The target is a bacteriophage T5 Orf172 DNA-binding domain-containing protein from Enterobacterales: MEKQQFLYLVKVQNKHTGEVFVKLGYTGEILRRRKELSARNEHYEYSEYRLFRHDNKSKGYFYDEQTIHDVSSPYRARINRYAMPDGYTECYEYMYIYTLIECLHILGYRSVYDELPEPPQMFAWN

The starting design is an 80-residue minibinder: MKKELYFESESVKFNGRRYLFIGIQLGDGSKIPFALPAPKKYKKKKTFISPAELKEFFSKNFSPDDKLAKLLMKYIIERL

Modelled complex:
């Protein structure tokens, strides 16, 4: 299997409170990463993965992920580090997903896989 | 005729929290949606605006040092 880098968005739901967030991540091993996240988190459910690849480059995905987190840092969700030891600083309130997608588009990334569904439409665009 | 953008902004509630949704439609028909945590008071808008008015909106609602606002504005202006 050829290893490819991805940036990904994933819905993260607190199993106890029902609160919903979105996580932006980077991986070179997407199938393994999905298994790791699901297996390691008793407090949060991960679903609705969206995978992104750059239009014309195969390197630098990690730095691009960090750029988006850096510009987004004032908008990070406050997540209990004991409940989510891995990735608690990479999450945002769910509706920020629209802004994260636009940041990805700005940096030249496109969705190549969406589990479902499209994010809710904010406006009646016509 | 000067370039104009269709601008929409509205406060919406999701999962007990309020967000300011902003939608910008460019002259080529492409659409740029984004969302931010809402201020306590916000009056919705649907109007055509100039690029200068869009820059003013960003300067009023974001810190001059806000990296996200800079990134979004640059992207929008480059596509006019």
């Amino acid at each position: 299997m050829e290893k490819q880098q991805f940036l990904y968005l994933v819905k993260v739901q607190n199993k106890h409170t029902g609160e919903v967030f979105v996580k932006l991540g980077y991986t070179g091993e997407i199938l393994r990463r999905r298994k790791e996240l699901s297996a390691r988190n008793e407090h949060y459910e991960y679903s609705e993965y969206r995978l992104f690849r750059h239009d014309n480059k195969s390197k630098g995905y990690f730095y691009d992920e960090q750029t988006i987190h850096d510009v987004s840092s004032p908008y990070r969700a406050r997540i209990n580090r004991y409940a989510m030891p891995d990735g608690y600083t990479e999450c945002y309130e769910y509706m920020y997903i629209y802004t994260l997608i636009e940041c990805l588009h700005i940096l030249g990334y496109r969705s190549v896989y969406d589990e479902l569904p499209e994010p809710p439409q904010m406006f009646a665009w016509n | 005729m000067k370039k104009e953008l269709y601008f929409e902004s509205e406060s919406v509630k999701f999962n007990g929290r309020r967000y300011l949704f902003i939608g910008i439609q460019l002259g080529d028909g492409s659409k740029i949606p984004f969302a931010l945590p809402a201020p306590k008071k916000y009056k919705k808008k649907k109007t055509f605006i100039s690029p200068a008015e869009l820059k003013e909106f960003f300067s009023k609602n974001f810190s001059p040092d806000d990296k996200l606002a800079k990134l979004l504005m640059k992207y929008i202006i480059e596509r006019l």

The binder's three strands lie against the target's helical stretch from Tyr94 to Glu102, nearby Glu93, and a tail carrying Met122, Phe123 and Trp125. Its second helix meets target residues including Asp70, Val71, Tyr75 and Ile106. All structures and binding changes here are computed, not measured, and reflect how a structure prediction model rates each variant's interface. Swaps are always in the binder, and the baseline is the best design so far.

## Trial 1

Binder Glu8 rests against target Phe123, while binder Tyr19 contacts target Met95 and hydrogen-bonds to Glu93. What do Glu8Arg and Tyr19Phe do?

They are predicted to strengthen binding, and both enter the baseline. Arg8 keeps the Phe123 contact and adds a hydrogen bond to the backbone of target Ala124. Phe19 loses its hydrogen bond but retains its packing. Arginine's longer reach may explain the gain, though the swaps are not tested separately.

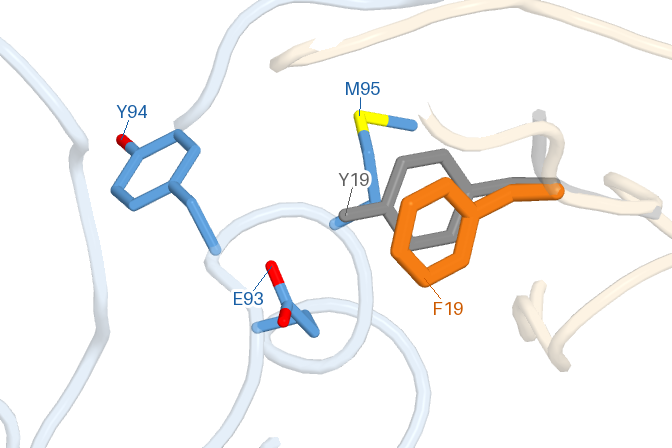
Tyr19Phe beside target Glu93, Tyr94 and Met95, with the old side chain gray, the new one orange and target residues blue. The close-ups each come from a single predicted structure, whose polar contacts are dashed; the discussion ignores those that don't recur across predictions.

## Trial 2

Binder Phe34 touches target Thr99, and Leu68, in the binder's second helix, nestles among target Val71, Tyr75, Tyr96 and Thr99. How do Phe34Tyr and Leu68Pro fare?

Predicted affinity is far lower, so the baseline stands. The binder cannot be placed reliably, leaving its new contacts unknown. Proline lacks the backbone NH that a helix needs and is the likelier culprit.

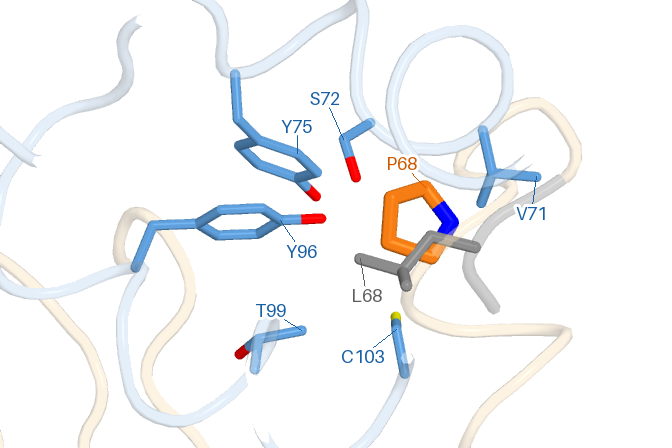
Leu68Pro among target Val71, Tyr75, Tyr96 and Thr99.

## Trial 3

Binder Arg8 engages target Phe123 and Ala124, binder Ile32 touches target Glu102, and binder Pro51 has no lasting target contact. What follows from Arg8Glu, Ile32Val and Pro51Lys?

The set is expected to hurt and is dropped. Glu8 still touches Phe123 but loses the bond to Ala124, while contacts at the other two positions are unchanged. That lost bond is a plausible cause, since glutamate cannot replace arginine as a hydrogen-bond donor.

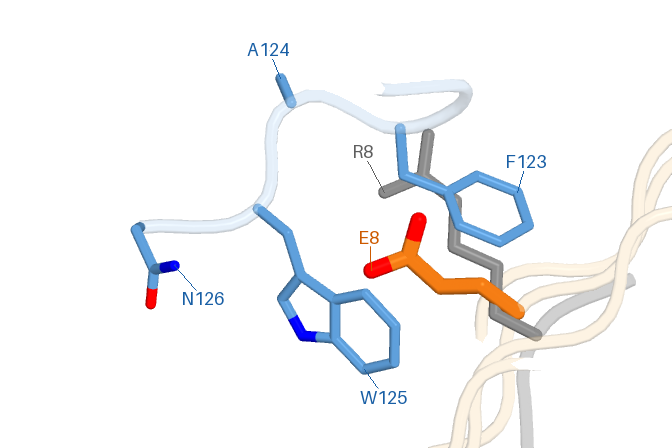
Arg8Glu beside target Phe123, Ala124 and Trp125.

## Trial 4

Glu10, in the binder's first strand, grazes target Met122 and Phe123, and Pro37, in its third, leans on target Tyr75. What happens with Glu10Gly and Pro37Glu?

The predicted effect is strongly negative, and neither is kept. Gly10 makes no stable contact, while Glu37 still meets Tyr75. Glycine may loosen the strand, and a carboxylate may suit the aromatic neighbour less than proline's ring does.

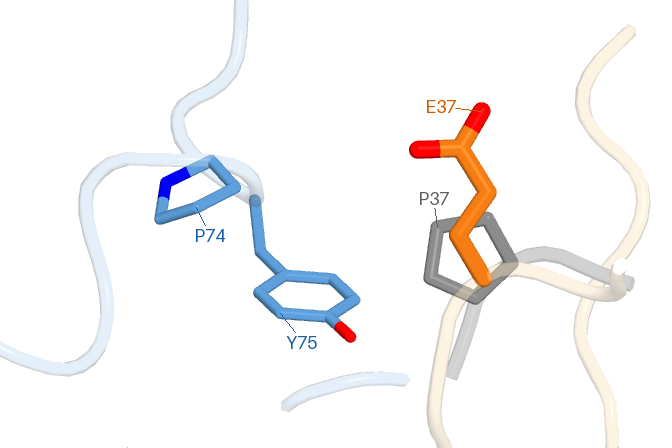
Pro37Glu beside target Pro74 and Tyr75.

## Trial 5

Binder Arg8 contacts target Phe123 and Ala124, while binder Leu72 only brushes target Ile106. What comes of Arg8Ser and Leu72Ala?

They are predicted to weaken binding greatly, leaving the baseline unchanged. No dependable model of the complex emerges. Serine is probably too short to reach Ala124, and alanine may remove packing that supports the binder's helix.

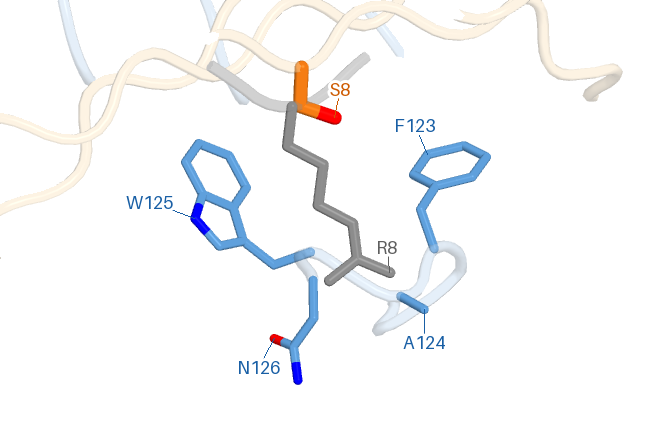
Arg8Ser beside target Phe123, Ala124 and Trp125.

## Trial 6

Binder Ala35 touches target Tyr98 and makes a backbone hydrogen bond to Thr99, part of the target patch around binder Leu68. How does the design respond to Ala35Pro and Leu68Gln?

Predicted affinity is much lower, and the pair is discarded. The bound arrangement is uncertain, but either swap could be responsible: proline removes a strand's backbone donor, and glutamine brings a polar amide into a largely nonpolar patch.

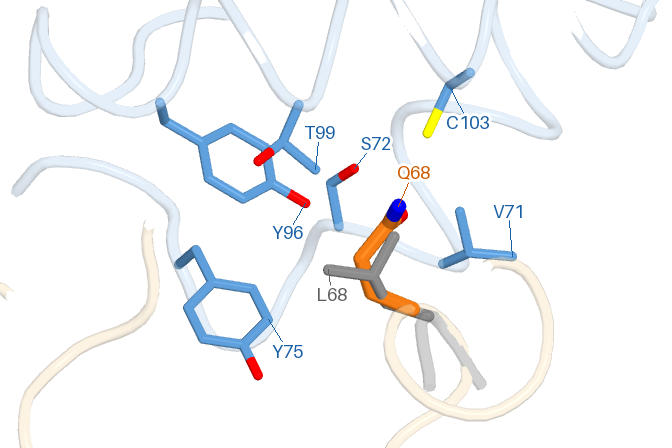
Leu68Gln among target Val71, Tyr75, Tyr96 and Thr99.

## Trial 7

Binder Val12 and Phe21 both contact target Met122, and Phe21 also meets target Tyr98 and Phe123. What if Val12Ala shrinks one while Phe21Trp enlarges the other?

The combination is expected to hurt, so the baseline stays. Ala12 no longer holds Met122, and Trp21 reaches only the partners phenylalanine already has. The larger ring apparently fails to make up for the lost packing, or fits less comfortably itself.

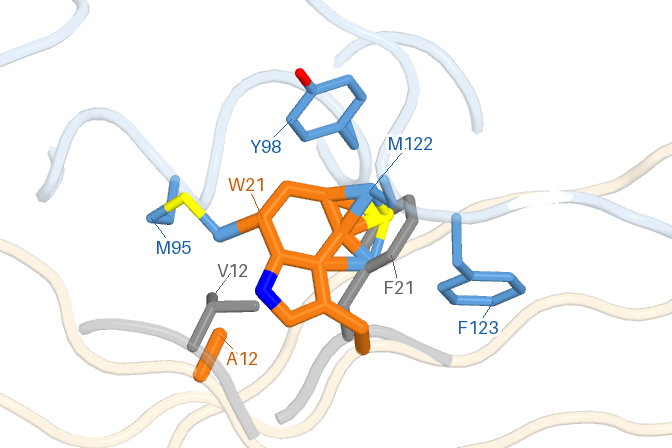
Phe21Trp and Val12Ala with target Met95, Tyr98, Met122 and Phe123.

## Trial 8

Binder Arg17 forms a salt bridge with target Glu93, and the binder's own Tyr75 lies against target Ile106. What do Arg17His and Tyr75Phe bring?

The predicted effect is negative, and both are left behind. Phe75 keeps its contact, but His17 scarcely reaches Glu93. Histidine is shorter and mostly uncharged, so the missing salt bridge is a likely cause, although the lost hydroxyl could contribute.

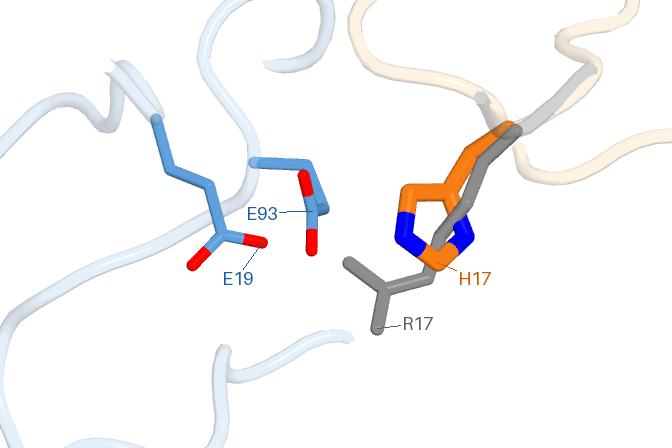
Arg17His with target Glu19 and Glu93.

## Trial 9

Binder Ala35 sits against target Tyr98 and Thr99, and binder Leu68 against target Val71, Tyr75, Tyr96 and Thr99. What is the effect of Ala35Asn and Leu68Phe?

Binding is predicted to weaken sharply, and the baseline holds. There is no trustworthy placement to inspect. Both side chains grow, so crowding is a reasonable guess, but neither can be blamed alone.

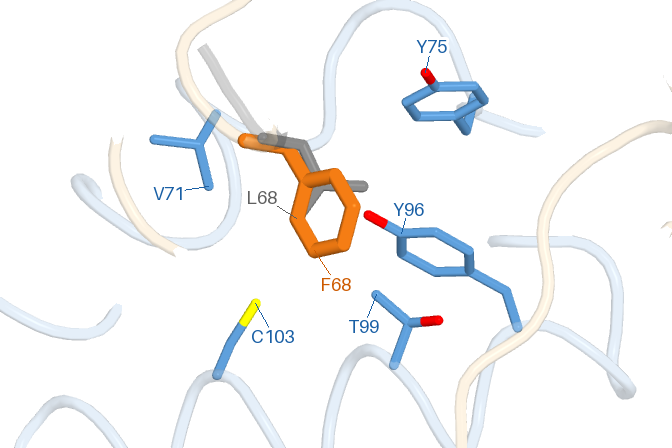
Leu68Phe among target Val71, Tyr75, Tyr96 and Thr99.

## Trial 10

Binder Ile24 skims target Trp125, and binder Leu36 presses on target Tyr75. Where do Ile24Thr and Leu36Thr lead?

They are expected to hurt badly and are not retained. The prediction settles on no convincing complex. Putting small polar groups in place of two hydrophobic strand residues may undermine the binder's fold, its interface or both.

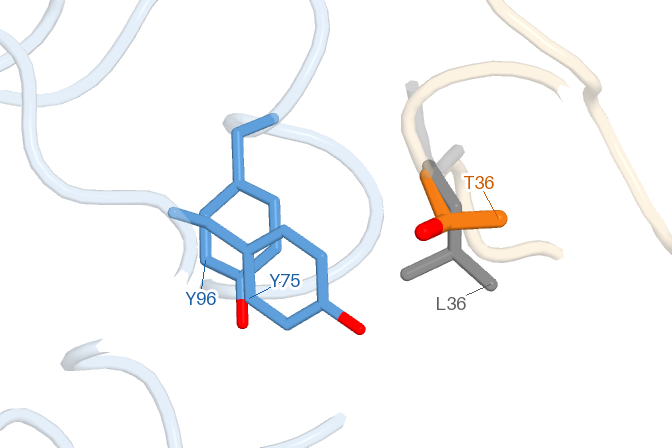
Leu36Thr beside target Tyr75 and Tyr96.

## Trial 11

In the binder's third strand, Lys31 lies along target Trp125 and Pro33 touches target Glu102. How do Lys31Glu and Pro33Asn compare?

Predicted affinity is higher, and both join the baseline. Glu31 keeps the Trp125 packing and adds a hydrogen bond to it. Asn33 makes a backbone hydrogen bond to Glu102 and contacts target Met122. Binder Tyr6 and Arg8 now also reach Trp125. Replacing proline frees a backbone NH, which may help the strand settle against the target.

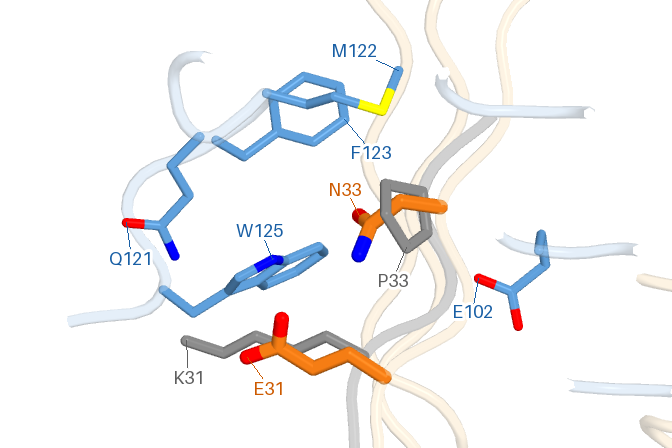
Pro33Asn and Lys31Glu with target Glu102, Met122 and Trp125.

## Trial 12

Binder Arg17 pairs with target Glu93, binder Glu31 bonds to target Trp125, and binder Ice-free packing at Ile32 meets target Glu102. What results from Arg17Lys, Glu31Lys and Ile32Val?

Predicted affinity is about the same, so the baseline remains. Lys17 preserves the salt bridge and Val32 the packing, while Lys31 touches Trp125 without a hydrogen bond. That bond thus seems dispensable, hinting that Asn33 matters more in the previous trial.

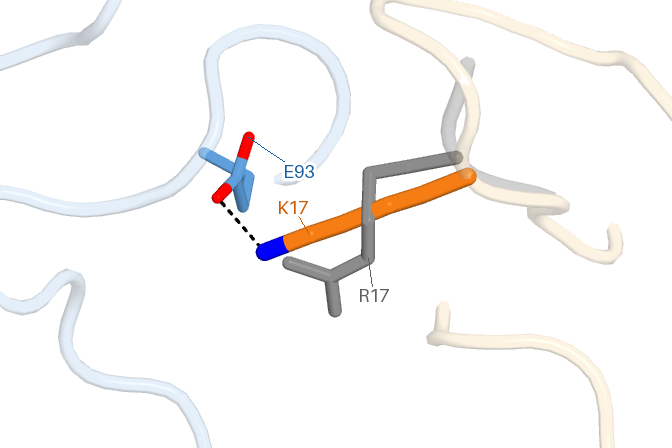
Arg17Lys beside target Glu93.

## Trial 13

Binder Tyr6 contacts target Trp125, and Asn15, in a binder loop, lightly touches target Glu19 and Val20. What do Tyr6Lys and Asn15Gln change?

The predicted effect is roughly neutral, and neither is adopted here. Lys6 loses Trp125, whereas the longer Gln15 settles against both of its neighbours and hydrogen-bonds to the Val20 backbone. A loss and a gain may cancel, or both may be minor.

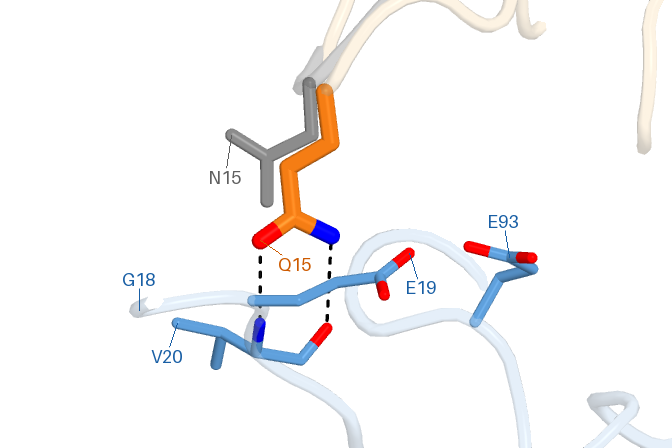
Asn15Gln with target Gly18, Glu19 and Val20.

## Trial 14

Binder Arg17 bridges to target Glu93, and the binder's loop residue Phe62 just reaches target Tyr75. What about Arg17Lys with Phe62Leu?

Predicted binding hardly moves, and the baseline is retained. Lys17 maintains the salt bridge, suggesting that either positive side chain serves. Leu62 packs against target Tyr75, but binder Leu68 loses target Val71, perhaps an even trade.

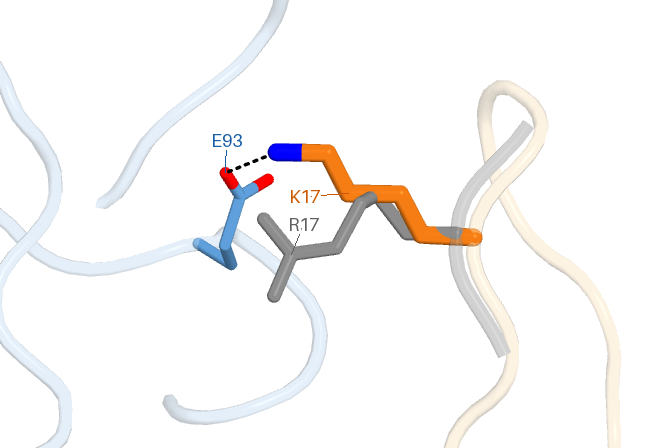
Arg17Lys next to target Glu93.

## Trial 15

Binder Asn15 grazes target Glu19 and Val20, while binder Glu31 packs and hydrogen-bonds with target Trp125. How do Asn15Tyr and Glu31Leu fare?

They are predicted to weaken binding and are set aside. Tyr15 spreads over target Gly18, Glu19 and Val20, and Leu31 keeps only the packing. Lysine forfeits the same hydrogen bond in trial 12 without evident cost, so the contacts do not readily explain this result.

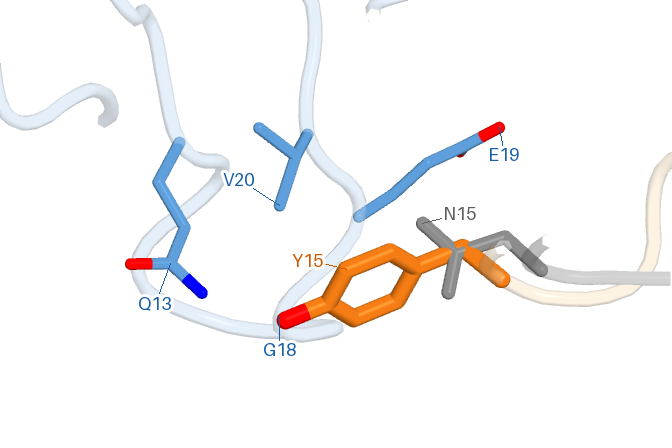
Asn15Tyr with target Gly18, Glu19 and Val20.

## Trial 16

Binder Asn15 brushes target Glu19 and Val20, binder Ile32 meets target Glu102, and binder Leu71 touches target Ile106. What follows from Asn15Gln, Ile32Val and Leu71Met?

The set is expected to help, and all three enter the baseline. Gln15 packs against both neighbours and bonds to the Val20 backbone, while Val32 keeps Glu102. Met71 spans target Val71, Cys103, Ile106 and Leu107. Its flexible chain plausibly fills this hydrophobic patch better, and the other two swaps appear in neutral trials, but no variant isolates it.

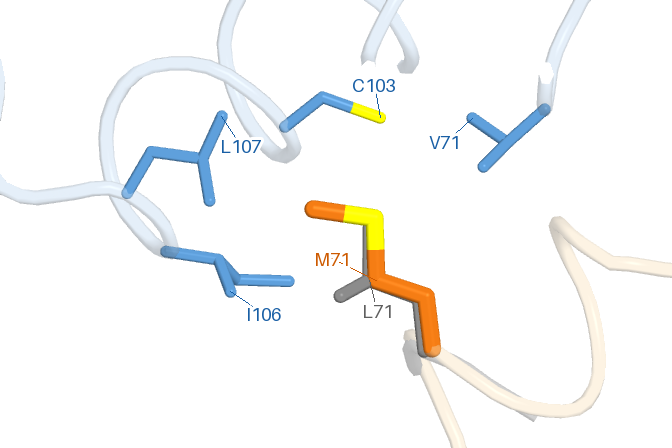
Leu71Met among target Val71, Cys103, Ile106 and Leu107.

## Trial 17

Binder Arg17 pairs with target Glu93, and binder Ile22 sits at the fringe of target Met122 and Phe123. What happens with Arg17Lys and Ile22Thr?

Predicted affinity is essentially unchanged, and the baseline stays. The salt bridge survives, Thr22 remains peripheral, and binder Leu36 picks up target Tyr96. Preserving the charge while altering a marginal contact probably disturbs little.

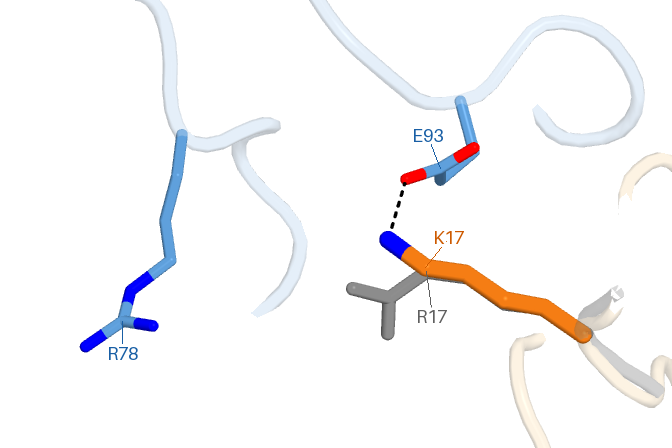
Arg17Lys with target Arg78 and Glu93.

## Trial 18

Binder Tyr6 rests on target Trp125, while binder Lys67 touches target Val71 and forms a salt bridge with Asp70. What do Tyr6Trp and Lys67Phe do?

Their predicted effect is negative, so neither is kept. Both new rings retain the packing, but the salt bridge disappears. Binder Asn33 also loses target Glu102 and Met122, and binder Met71 loses target Val71. The missing charge or added bulk may shift the binder on the site.

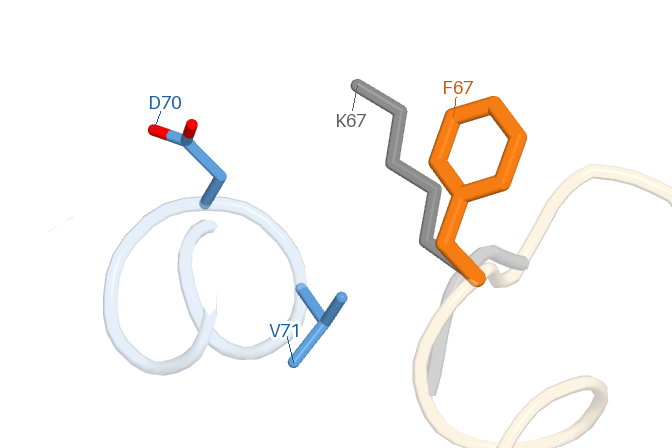
Lys67Phe beside target Asp70 and Val71.

## Trial 19

Binder Glu10 now contacts target Phe123, binder Glu31 bonds to target Trp125, and binder Pro37 leans on target Tyr75. What comes of Glu10Met, Glu31Asp and Pro37Arg?

Predicted affinity is far lower, and the baseline stands. The binder's position is too uncertain to assign contacts. Pro37 is also replaced in trial 4, so its rigid ring may matter, but Glu10 changes both times and is equally suspect.

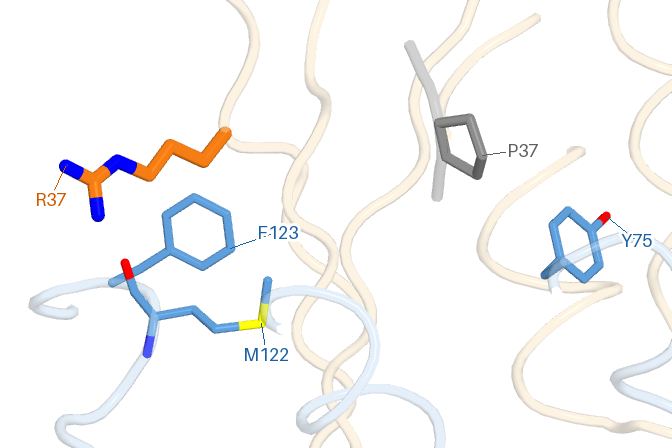
Pro37Arg, overlaid on the baseline's pose, with target Tyr75, Met122 and Phe123.

## The resulting design

The best design overall comes from trial 16: MKKELYFRSESVKFQGRRFLFIGIQLGDGSEVNFALPAPKKYKKKKTFISPAELKEFFSKNFSPDDKLAKMLMKYIIERL

It carries Glu8Arg, Asn15Gln, Tyr19Phe, Lys31Glu, Ile32Val, Pro33Asn and Leu71Met. Its predicted affinity is far higher than the starting design's, and its interface is modelled with confidence.

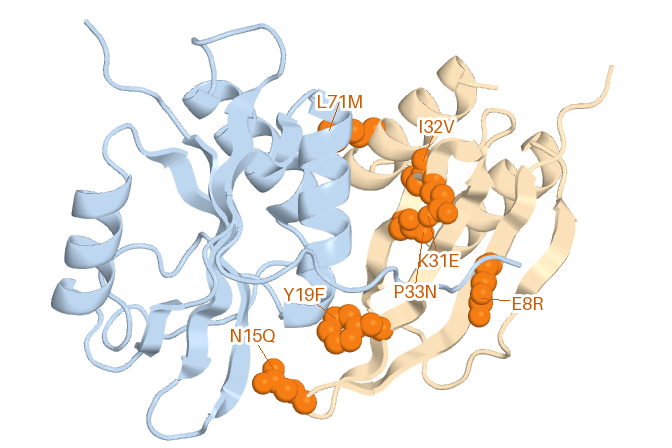
The final complex, with the target pale blue, the binder pale orange and side chains that differ from the start as orange spheres.

Against the target's helices, the predictions favor well-fitted nonpolar side chains: small Ala35, aliphatic Leu68 and flexible Met71 on the binder, with its Phe14, Phe19 and Phe21 around target Met95. They also favor binder Leu36 and Pro37 against target Tyr75, and backbone hydrogen bonds from binder positions 33 and 35 to target Glu102 and Thr99.

Around that centre, they favor arginine or lysine at binder position 17 for target Glu93, and lysine at 67 for target Asp70. Long hydrogen-bonding side chains, binder Arg8 and Gln15, reach the target backbone at Ala124 and Val20. Either glutamate or lysine appears acceptable at binder position 31, beside target Trp125.

Because every trial combines swaps, the cautions are inferences. The predictions disfavor designs that remove those salt bridges, shorten binder Arg8, replace its Glu10 and Pro37 together, or trim its hydrophobic strand residues to alanine at 12 or threonine at 24 and 36. They most consistently disfavor proline, polar groups or extra bulk at binder positions 35 and 68.